Scientist: How does the starting nanobody sit on its target, a universal stress protein from Halobacteriales?

Target: MKLLVGIDRSNRTKAVLETAIERATAMGDEITVAVVETDNGPPTDLLEQEVREFFSERSVDVSIRSLTGHAGSQLVELAEREEFDRVIIDGGRRSPLGKIQLADIAEFVLLNATMTVTLVR

Starting binder: QVQLQESGGGLVQPGGSLRLSCAASGLTFGNTLFGWFRQAPGKEREFVAMILEPDGSTDYADSVKGRFTISRDNGKNTVYLQMDSLKPEDTAVYYCAAFFIDIDEGEIDITSRSWGQGTQVTVSS

In silico complex, binder last:
């Protein structure tokens, strides 16, 4: 399978990438990471460097892309254009009462994606 | 094939109430996240409310919090949206959606999606 991982924040990068590696190891999947520019997030080249280090430390091959513009729409468009089987993104945090709270990117991807989506919590 | 059919839309005055229903038919299996979405003329479809079947967790868009309530009938495949204190800005086509999910240790997999055809809600004096 082809996995597309969306990364837009450094504080969530490790959790999202660990989920992707666990799935790829279990199923023999290919991983592509899309680093996404956001208004208040880190520059994409810093995110890209973090991703390269993460995979290098684990000796796992990865393809890395940089996306600009509306994060959710760019991620869905890439996933459809290149026929990815699964999109893996940060789903946001649970509320203190255990309710699911969706991040803006997760809401857009949920509404617009046609393939399987994994929301990391 | 899961099919979703919305009903209960209509014309209502500001401050009024409507209850939307979403009947699911066909094969229903596994954990399901049900949602209501809406699309006003010339605007993108937006999230309104959702309910997660296994534990009944709900979430709402800020614009409807406190006014709208999503619920599910016990033992039936029907989801409701109770809309109170309606405003003209609530005018839209309302869509029901079912997201078939698998929940495991810190992640939610959404494996398929079904959408209804929509029901019109119009709030005007």
């Amino acid at each position: 399978m082809k996995l597309l991982v969306g990364i837009d924040r450094s504080n969530r990068t490790k959790a999202v990438l660990e989920t992707a590696i666990e799935r790829a190891t279990a199923m023999g999947d290919e991983i592509t990471v899309a680093v996404v520019e956001t208004d208040n997030g880190p520059p994409t080249d810093l995110l890209e460097q973090e991703v390269r280090e993460f995979f290098s430390e684990r000796s796992v091959d990865v393809s890395i892309r940089s996306l600009t513009g509306h994060a959710g729409s760019q991620l869905v468009e890439l996933a459809e254009r290149e026929e990815f089987d699964r999109v893996i993104i940060d789903g946001g945090r649970r509320s203190p009462l255990g309710k699911i709270q969706l991040a803006d990117i997760a809401e857009f991807v949920l509404l617009n994606a046609t393939m399987t989506v994994t929301l990391v919590r | 094939q899961v099919q979703l059919q919305e009903s209960g839309g209509g014309l209502v005055q500001p401050g009024g109430s409507l209850r939307l229903s979403c009947a699911a038919s066909g094969l229903t299996f596994g954990n399901t996240l049900f949602g209501w979405f809406r699309q006003a003329p010339g605007k993108e479809r937006e999230f309104v409310a959702m309910i997660l079947e296994p534990d009944g967790s709900t979430d709402y868009a800020d614009s409807v919090k406190g006014r709208f309530t999503i619920s599910r009938d016990n033992g039936k495949n029907t989801v409701y949206l109770q809309m109170d204190s309606l405003k003209p800005e609530d005018t839209a086509v309302y869509y029901c959606a079912a997201f078939f999910i698998d929940i495991d240790e810190g992640e939610i997999d959404i494996t398929s999606r079904s959408w209804g055809q929509g029901t019109q809600v119009t709030v005007s004096s």

Colleague: All structures and outcomes here are computed predictions, not measurements. Numbering runs sequentially along each chain, without an antibody scheme.

The binder's CDR3 loop lies along a target strand, with Gly106, Ile108 and Ile110 making backbone hydrogen bonds to target Arg121, Leu119 and Val117. Binder Glu107 and Asp109 form salt bridges with target Arg23, and Asp109 also with target Arg86. Framework residues Phe37, Arg45 and Trp115 rest against target Leu111, while CDR2 meets the target's loop around Ile100.

Scientist: Each step changes binder residues in the best design so far. What comes of phenylalanine in place of Leu52, proline in place of Phe99 and alanine in place of Gly106?

Colleague: Predicted affinity is far lower, so the starting design stays. Leu52 lay against target Ile100, and Phe99 against target Leu110. Proline removes an aromatic ring and constrains the backbone, a plausible cost, but no reliable pose emerges to check this.

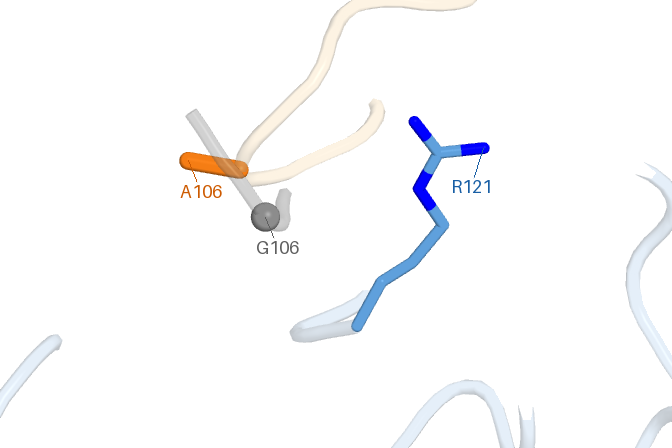
Alanine in place of Gly106 near target Arg121, with the old side chain gray, the new one orange and the target blue. The close-ups each come from a single predicted structure, whose polar contacts are dashed; the text counts only contacts that most of the models share.

Scientist: What about glutamate in place of Thr58, glutamine in place of Gly106, threonine in place of Ile108 and tyrosine in place of Asp109?

Colleague: That ranks far worse. The new contacts are uncertain, but neutral tyrosine cannot keep Asp109's two salt bridges, and threonine offers less nonpolar surface than Ile108 laid against target Arg121. Either loss could matter.

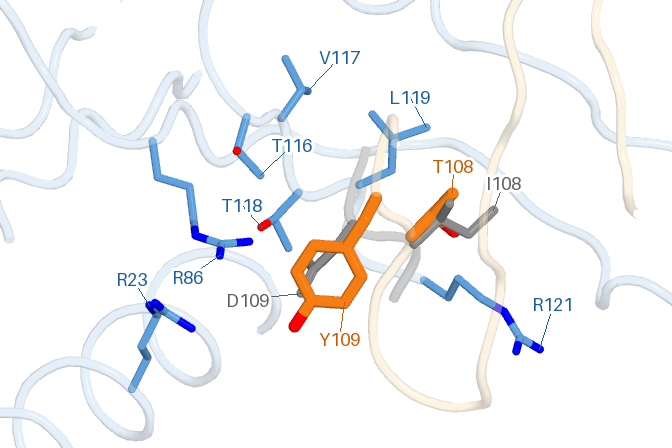
Tyrosine in place of Asp109 and threonine in place of Ile108, with target Arg23, Arg86 and Arg121.

Scientist: And tryptophan in place of Asp55, with glutamine in place of Glu107?

Colleague: The pair is expected to hurt. It removes the charges that paired with target Arg94 and Arg23. The binder can no longer be placed with confidence, so neither salt bridge is shown to be essential.

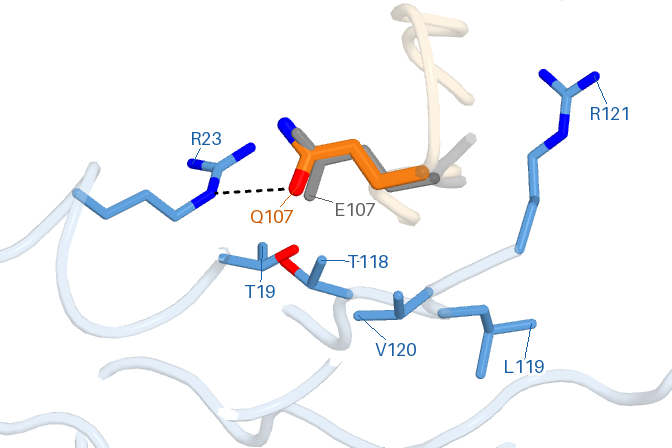
Glutamine in place of Glu107, near target Arg23 and Thr118.

Scientist: Suppose we have isoleucine in place of Asp59, tyrosine in place of Glu107, glutamate in place of Asp109 and tyrosine in place of Arg113?

Colleague: Predicted affinity decreases. Arg113 donated hydrogen bonds to the backbone of target Leu110, Ala113 and Met115, a network that tyrosine's single hydroxyl could hardly reproduce. Both acids facing target Arg23 change too, and without a dependable pose the cause stays open.

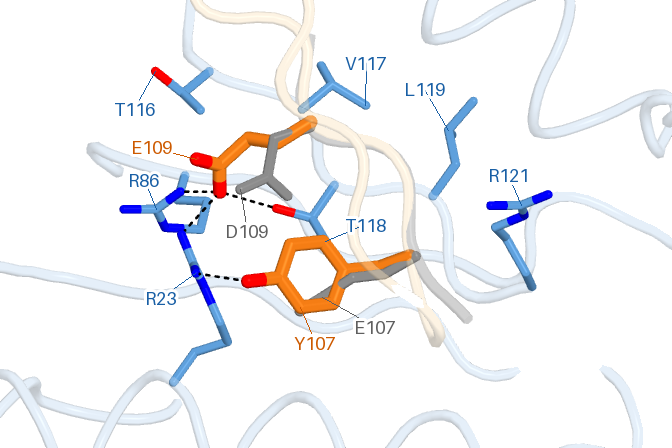
Tyrosine in place of Glu107 and glutamate in place of Asp109, with target Arg23, Arg86 and Thr118.

Scientist: How about asparagine in place of Asp55, leucine in place of Asp59, arginine in place of Gly106 and proline in place of Glu107?

Colleague: This is predicted to diminish binding. Three acids disappear and a positive charge arrives where the binder met target Arg121. That may suit an arginine-rich surface poorly, though the new arrangement is unresolved.

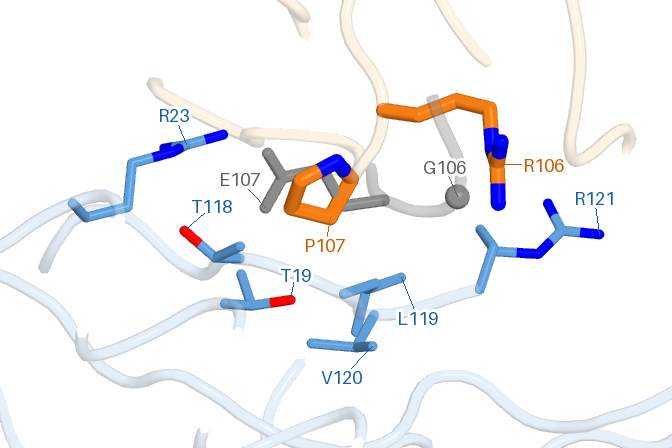
Proline in place of Glu107 and arginine in place of Gly106, near target Arg23 and Arg121.

Scientist: What follows from valine in place of Glu53, tyrosine in place of Thr58, proline in place of Glu105 and threonine in place of Glu107?

Colleague: Predicted affinity increases, and all four changes carry forward. Thr107 trades the salt bridge with target Arg23 for a hydrogen bond and packs against target Val120 as well as Thr118. Its branched side chain generally suits strands. Pro105 grazes target Arg121, to which binder Asp104 gains a backbone hydrogen bond. Val53 and Tyr58 make no steady contact in this model. A better fit along the strand seems plausible, but no change is isolated.

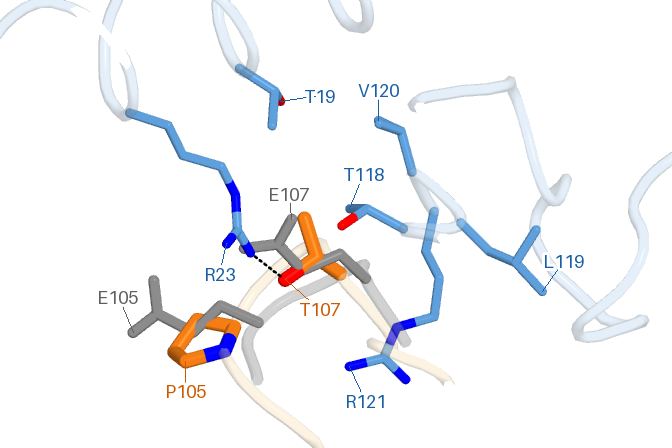
Threonine in place of Glu107 and proline in place of Glu105, with target Arg23, Thr118, Val120 and Arg121.

Scientist: And valine in place of Pro54, glutamate in place of Asp55 and aspartate in place of Gly106?

Colleague: These rank better and are kept. Asp55 had lost steady contact after the previous step, whereas Glu55, one carbon longer, forms a salt bridge with target Arg121, which may contribute. Asp106 retains the backbone bond to that arginine, so glycine is unnecessary there. Val54 stays off the interface.

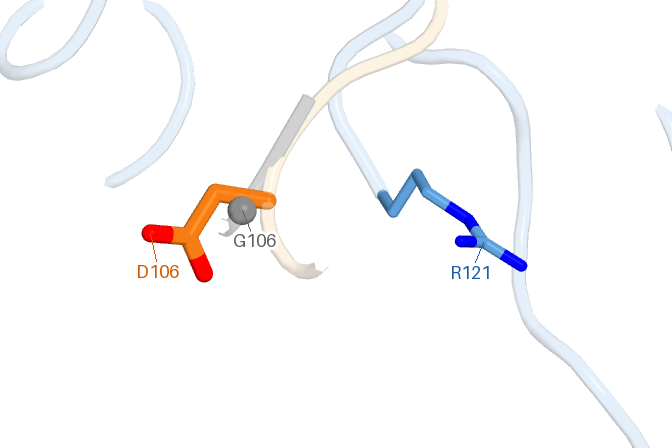
Aspartate in place of Gly106, beside target Arg121.

Scientist: What happens with threonine in place of Met50, aspartate in place of Glu55, valine in place of Ile103 and valine in place of Arg113?

Colleague: Predicted affinity is lower. Valine's side chain cannot make Arg113's hydrogen bonds to the target backbone. Met50 nestled against target Leu102 and Leu110, while threonine only skims Leu102. Val103 loosens contact with target Arg121, and Asp55 pairs with target Arg94 instead. Several losses may add up.

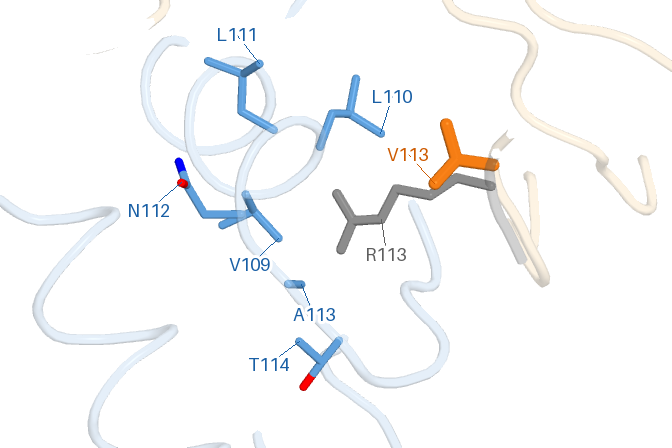
Valine in place of Arg113, near target Leu110 and Ala113.

Scientist: How do asparagine in place of Asp59, glutamate in place of Asp106, valine in place of Ile108 and glutamate in place of Arg113 fare?

Colleague: They rank worse. Val108 preserves the strand contacts, but Asn59 loses a hydrogen bond to the backbone of target Leu102, and Glu113 loses those to target Leu110 and Ala113. Glu106 keeps its backbone bond yet approaches target Glu22, probably adding repulsion.

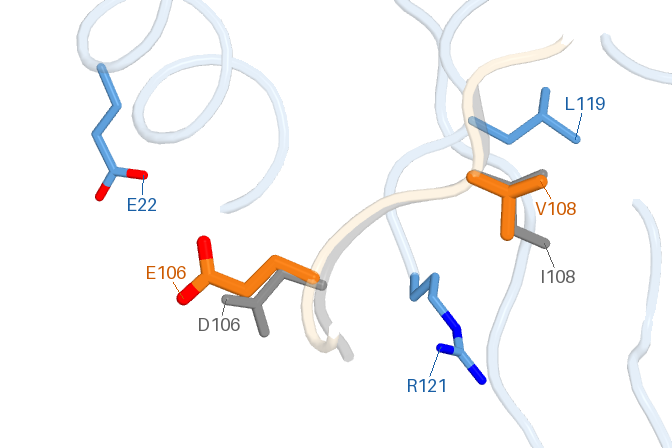
Valine in place of Ile108 and glutamate in place of Asp106, with target Glu22, Leu119 and Arg121.

Scientist: What of serine in place of Gly30 and glycine in place of Ser112?

Colleague: They are expected to help, and both stay. Neither position contacts the target steadily before or after, and binder Asp109 loses its packing against target Thr118. The contacts don't explain this gain.

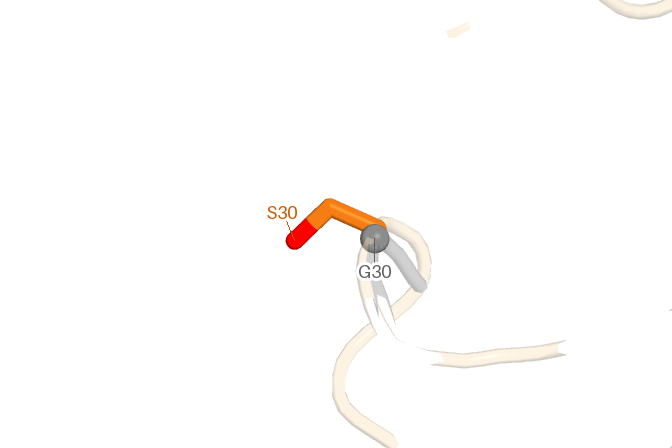
Serine in place of Gly30, with no target residue close enough to draw.

Scientist: And aspartate in place of Ser57, proline in place of Tyr58 and isoleucine in place of Phe99?

Colleague: Predicted affinity decreases sharply. In the best design so far, Tyr58 leans on target Lys99 and pairs backbones with target Ile100. Proline, which lacks an amide hydrogen, does neither. Binder Glu55's salt bridge and Asp59's hydrogen bond also go. Asp57 gains a salt bridge with target Lys99 and Ile99 still meets target Leu110, but the disruption of CDR2 seems to outweigh that.

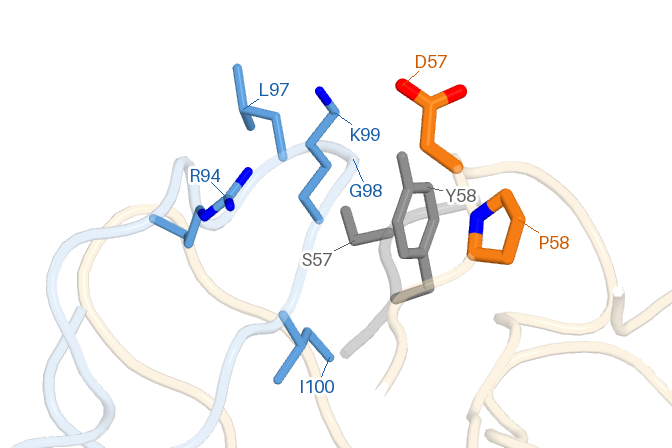
Aspartate in place of Ser57 and proline in place of Tyr58, near target Lys99 and Ile100.

Scientist: What about threonine in place of Gly56 and glutamate in place of Phe99?

Colleague: That step is predicted to diminish binding greatly. Phenylalanine packed against target Leu110, which glutamate scarcely reaches, and a charge probably suits this nonpolar spot badly. Thr56, brushing target Lys99, could share the blame, and binder Asp59 again loses its bond to target Leu102.

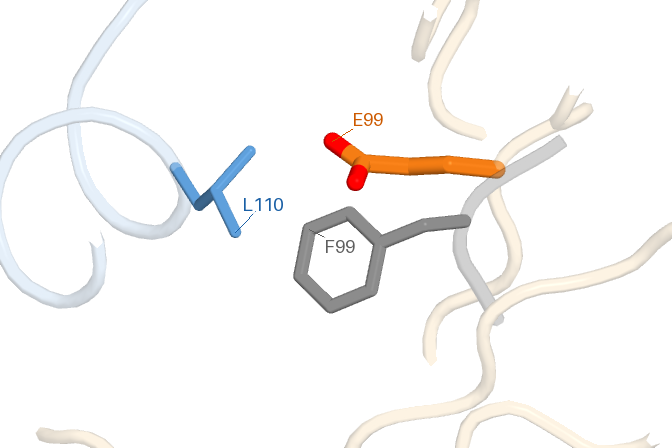
Glutamate in place of Phe99, beside target Leu110.

Scientist: Suppose it is tryptophan in place of Ile108 and phenylalanine in place of Arg113?

Colleague: Predicted affinity is much lower. Trp108 keeps its backbone bond and adds packing against target Ile100 and Leu119, but binder Glu55 and Asp104 lose their bonds to target Arg121, perhaps through crowding. Phe113 also gives up arginine's hydrogen bonds, so either change could be responsible.

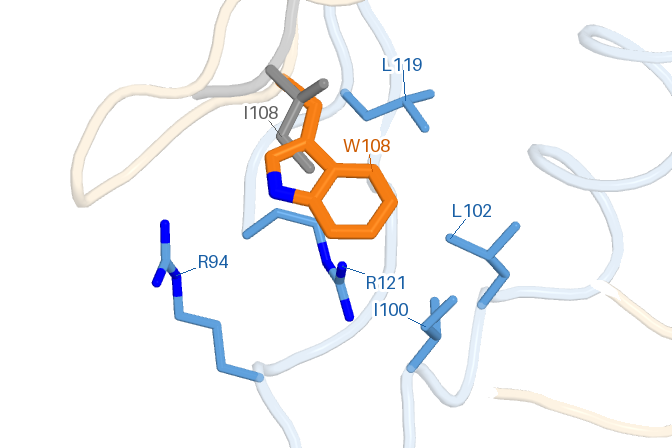
Tryptophan in place of Ile108, among target Ile100, Leu119 and Arg121.

Scientist: How about tyrosine in place of Leu52, isoleucine in place of Glu55, isoleucine in place of Asp104 and lysine in place of Arg113?

Colleague: The set ranks far worse. Lys113 still bonds to the target backbone, and binder Ser57 gains a bond to target Ile100. However, Tyr52 loses leucine's light contacts, and the isoleucines forfeit a salt bridge and a backbone hydrogen bond to target Arg121. That weaker hold on the arginine is a likely cost.

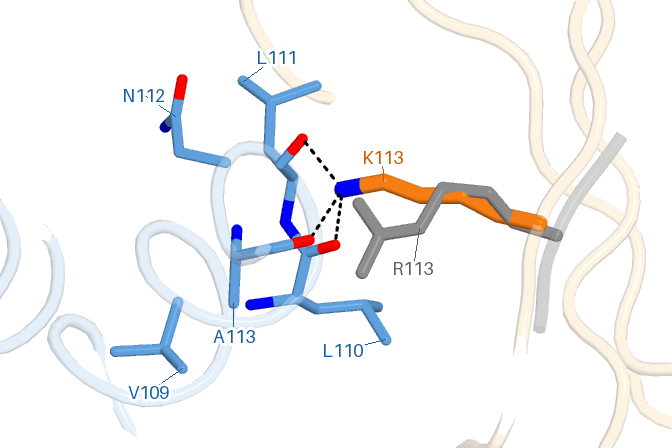
Lysine in place of Arg113, with target Leu110, Leu111 and Ala113.

Scientist: And aspartate in place of Asn31, tyrosine in place of Thr32, serine in place of Asp104 and isoleucine in place of Thr111?

Colleague: Together they are predicted to boost binding, and they carry forward. Ser104 keeps the backbone bond to target Arg121, Ile111 only grazes target Thr116 as threonine did, and the two CDR1 residues make no lasting contact. Binder Arg113 shifts one hydrogen bond from target Leu110 to Met115. These small differences leave the gain unexplained.

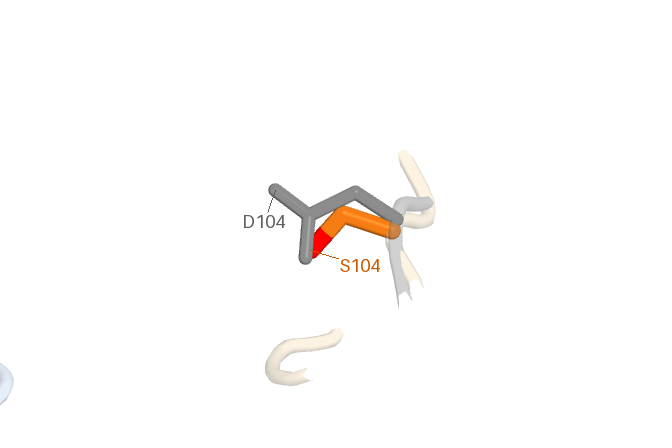
Serine in place of Asp104, with no target residue near enough to show.

Scientist: What comes of aspartate in place of Glu55, threonine in place of Tyr58, valine in place of Ile101 and valine in place of Ile111?

Colleague: They are expected to hurt considerably. Glu55 by now bridges target Arg94 and Arg121, and the shorter aspartate holds neither here. Thr58 keeps only glancing contact with target Lys99 and Ile100. The valines leave their contacts unchanged, which points toward the CDR2 losses.

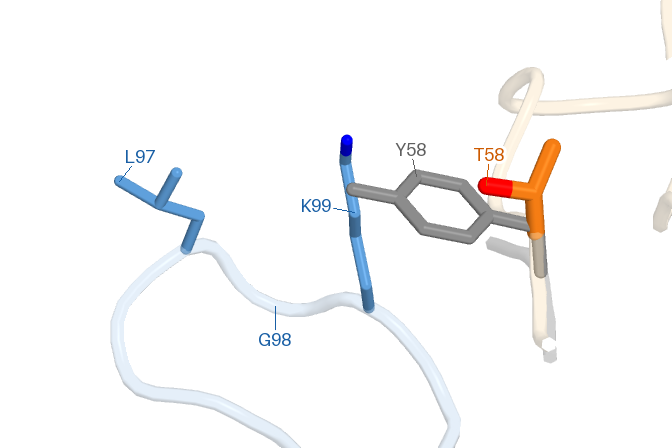
Threonine in place of Tyr58, near target Leu97, Gly98 and Lys99.

Scientist: What about lysine in place of Gly56, asparagine in place of Tyr58, leucine in place of Pro105 and proline in place of Asp106?

Colleague: Predicted affinity decreases steeply. Asn58 and Pro106 keep their backbone bonds, and binder Thr107 gains packing against target Val120. But tyrosine's contact with target Lys99 is gone, as is binder Ser104's bond to target Arg121, and both may matter. Lys56 finds no steady partner, and Leu105 remains peripheral.

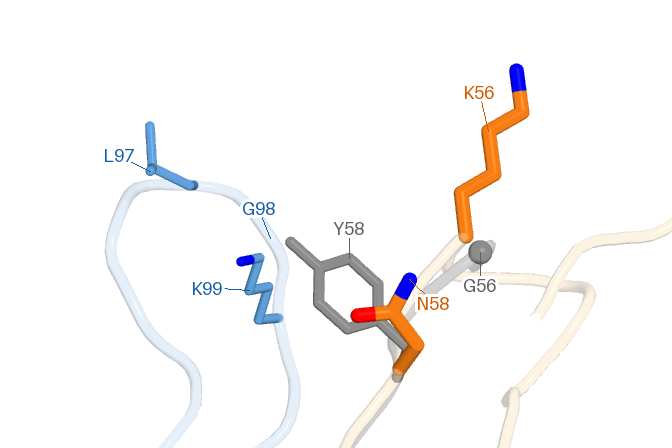
Asparagine in place of Tyr58 and lysine in place of Gly56, near target Leu97, Gly98 and Lys99.

Scientist: Which design is best overall?

Colleague: The one from the step that introduces Asp31, Tyr32, Ser104 and Ile111. It also carries Ser30, Val53, Val54, Glu55, Tyr58, Pro105, Asp106, Thr107 and Gly112. It ranks far better than the start, with a confidently predicted interface.

Final binder: QVQLQESGGGLVQPGGSLRLSCAASGLTFSDYLFGWFRQAPGKEREFVAMILVVEGSYDYADSVKGRFTISRDNGKNTVYLQMDSLKPEDTAVYYCAAFFIDISPDTIDIIGRSWGQGTQVTVSS

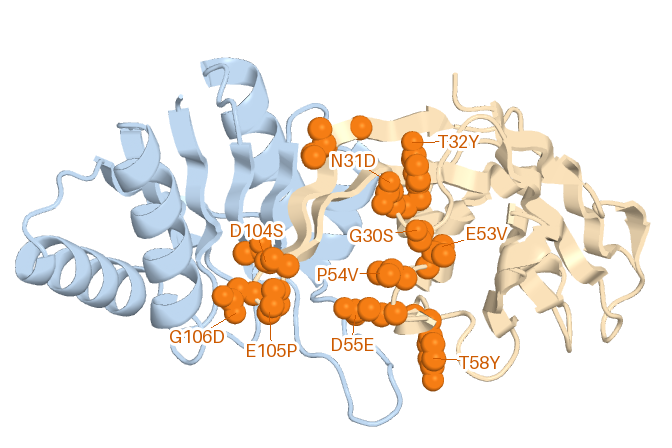
The whole final complex, with the target pale blue, the binder pale orange and side chains that differ from the start as orange spheres.

Scientist: So what does this target want from a binder?

Colleague: The predictions favor a CDR3 that pairs backbones with the target from Val117 to Arg121. On the binder, that goes with isoleucines at 108 and 110, threonine at 107, aspartate at 109 facing target Arg23 and Arg86, and arginine at 113 donating hydrogen bonds to the target backbone.

In CDR2, they favor glutamate at 55 to reach target Arg94 and Arg121, tyrosine at 58 against target Lys99, and aspartate at 59 bonding to target Leu102. Binder Met50 and Phe99 supply nonpolar cover for target Leu102 and Leu110, while the unchanged framework covers target Leu111.

They disfavor proline at binder positions 58 and 99, an acid at 99, great bulk at 108, and changes that cost hydrogen bonds at 113 or loosen the hold on target Arg121. Because the changes come in groups, each preference remains an inference.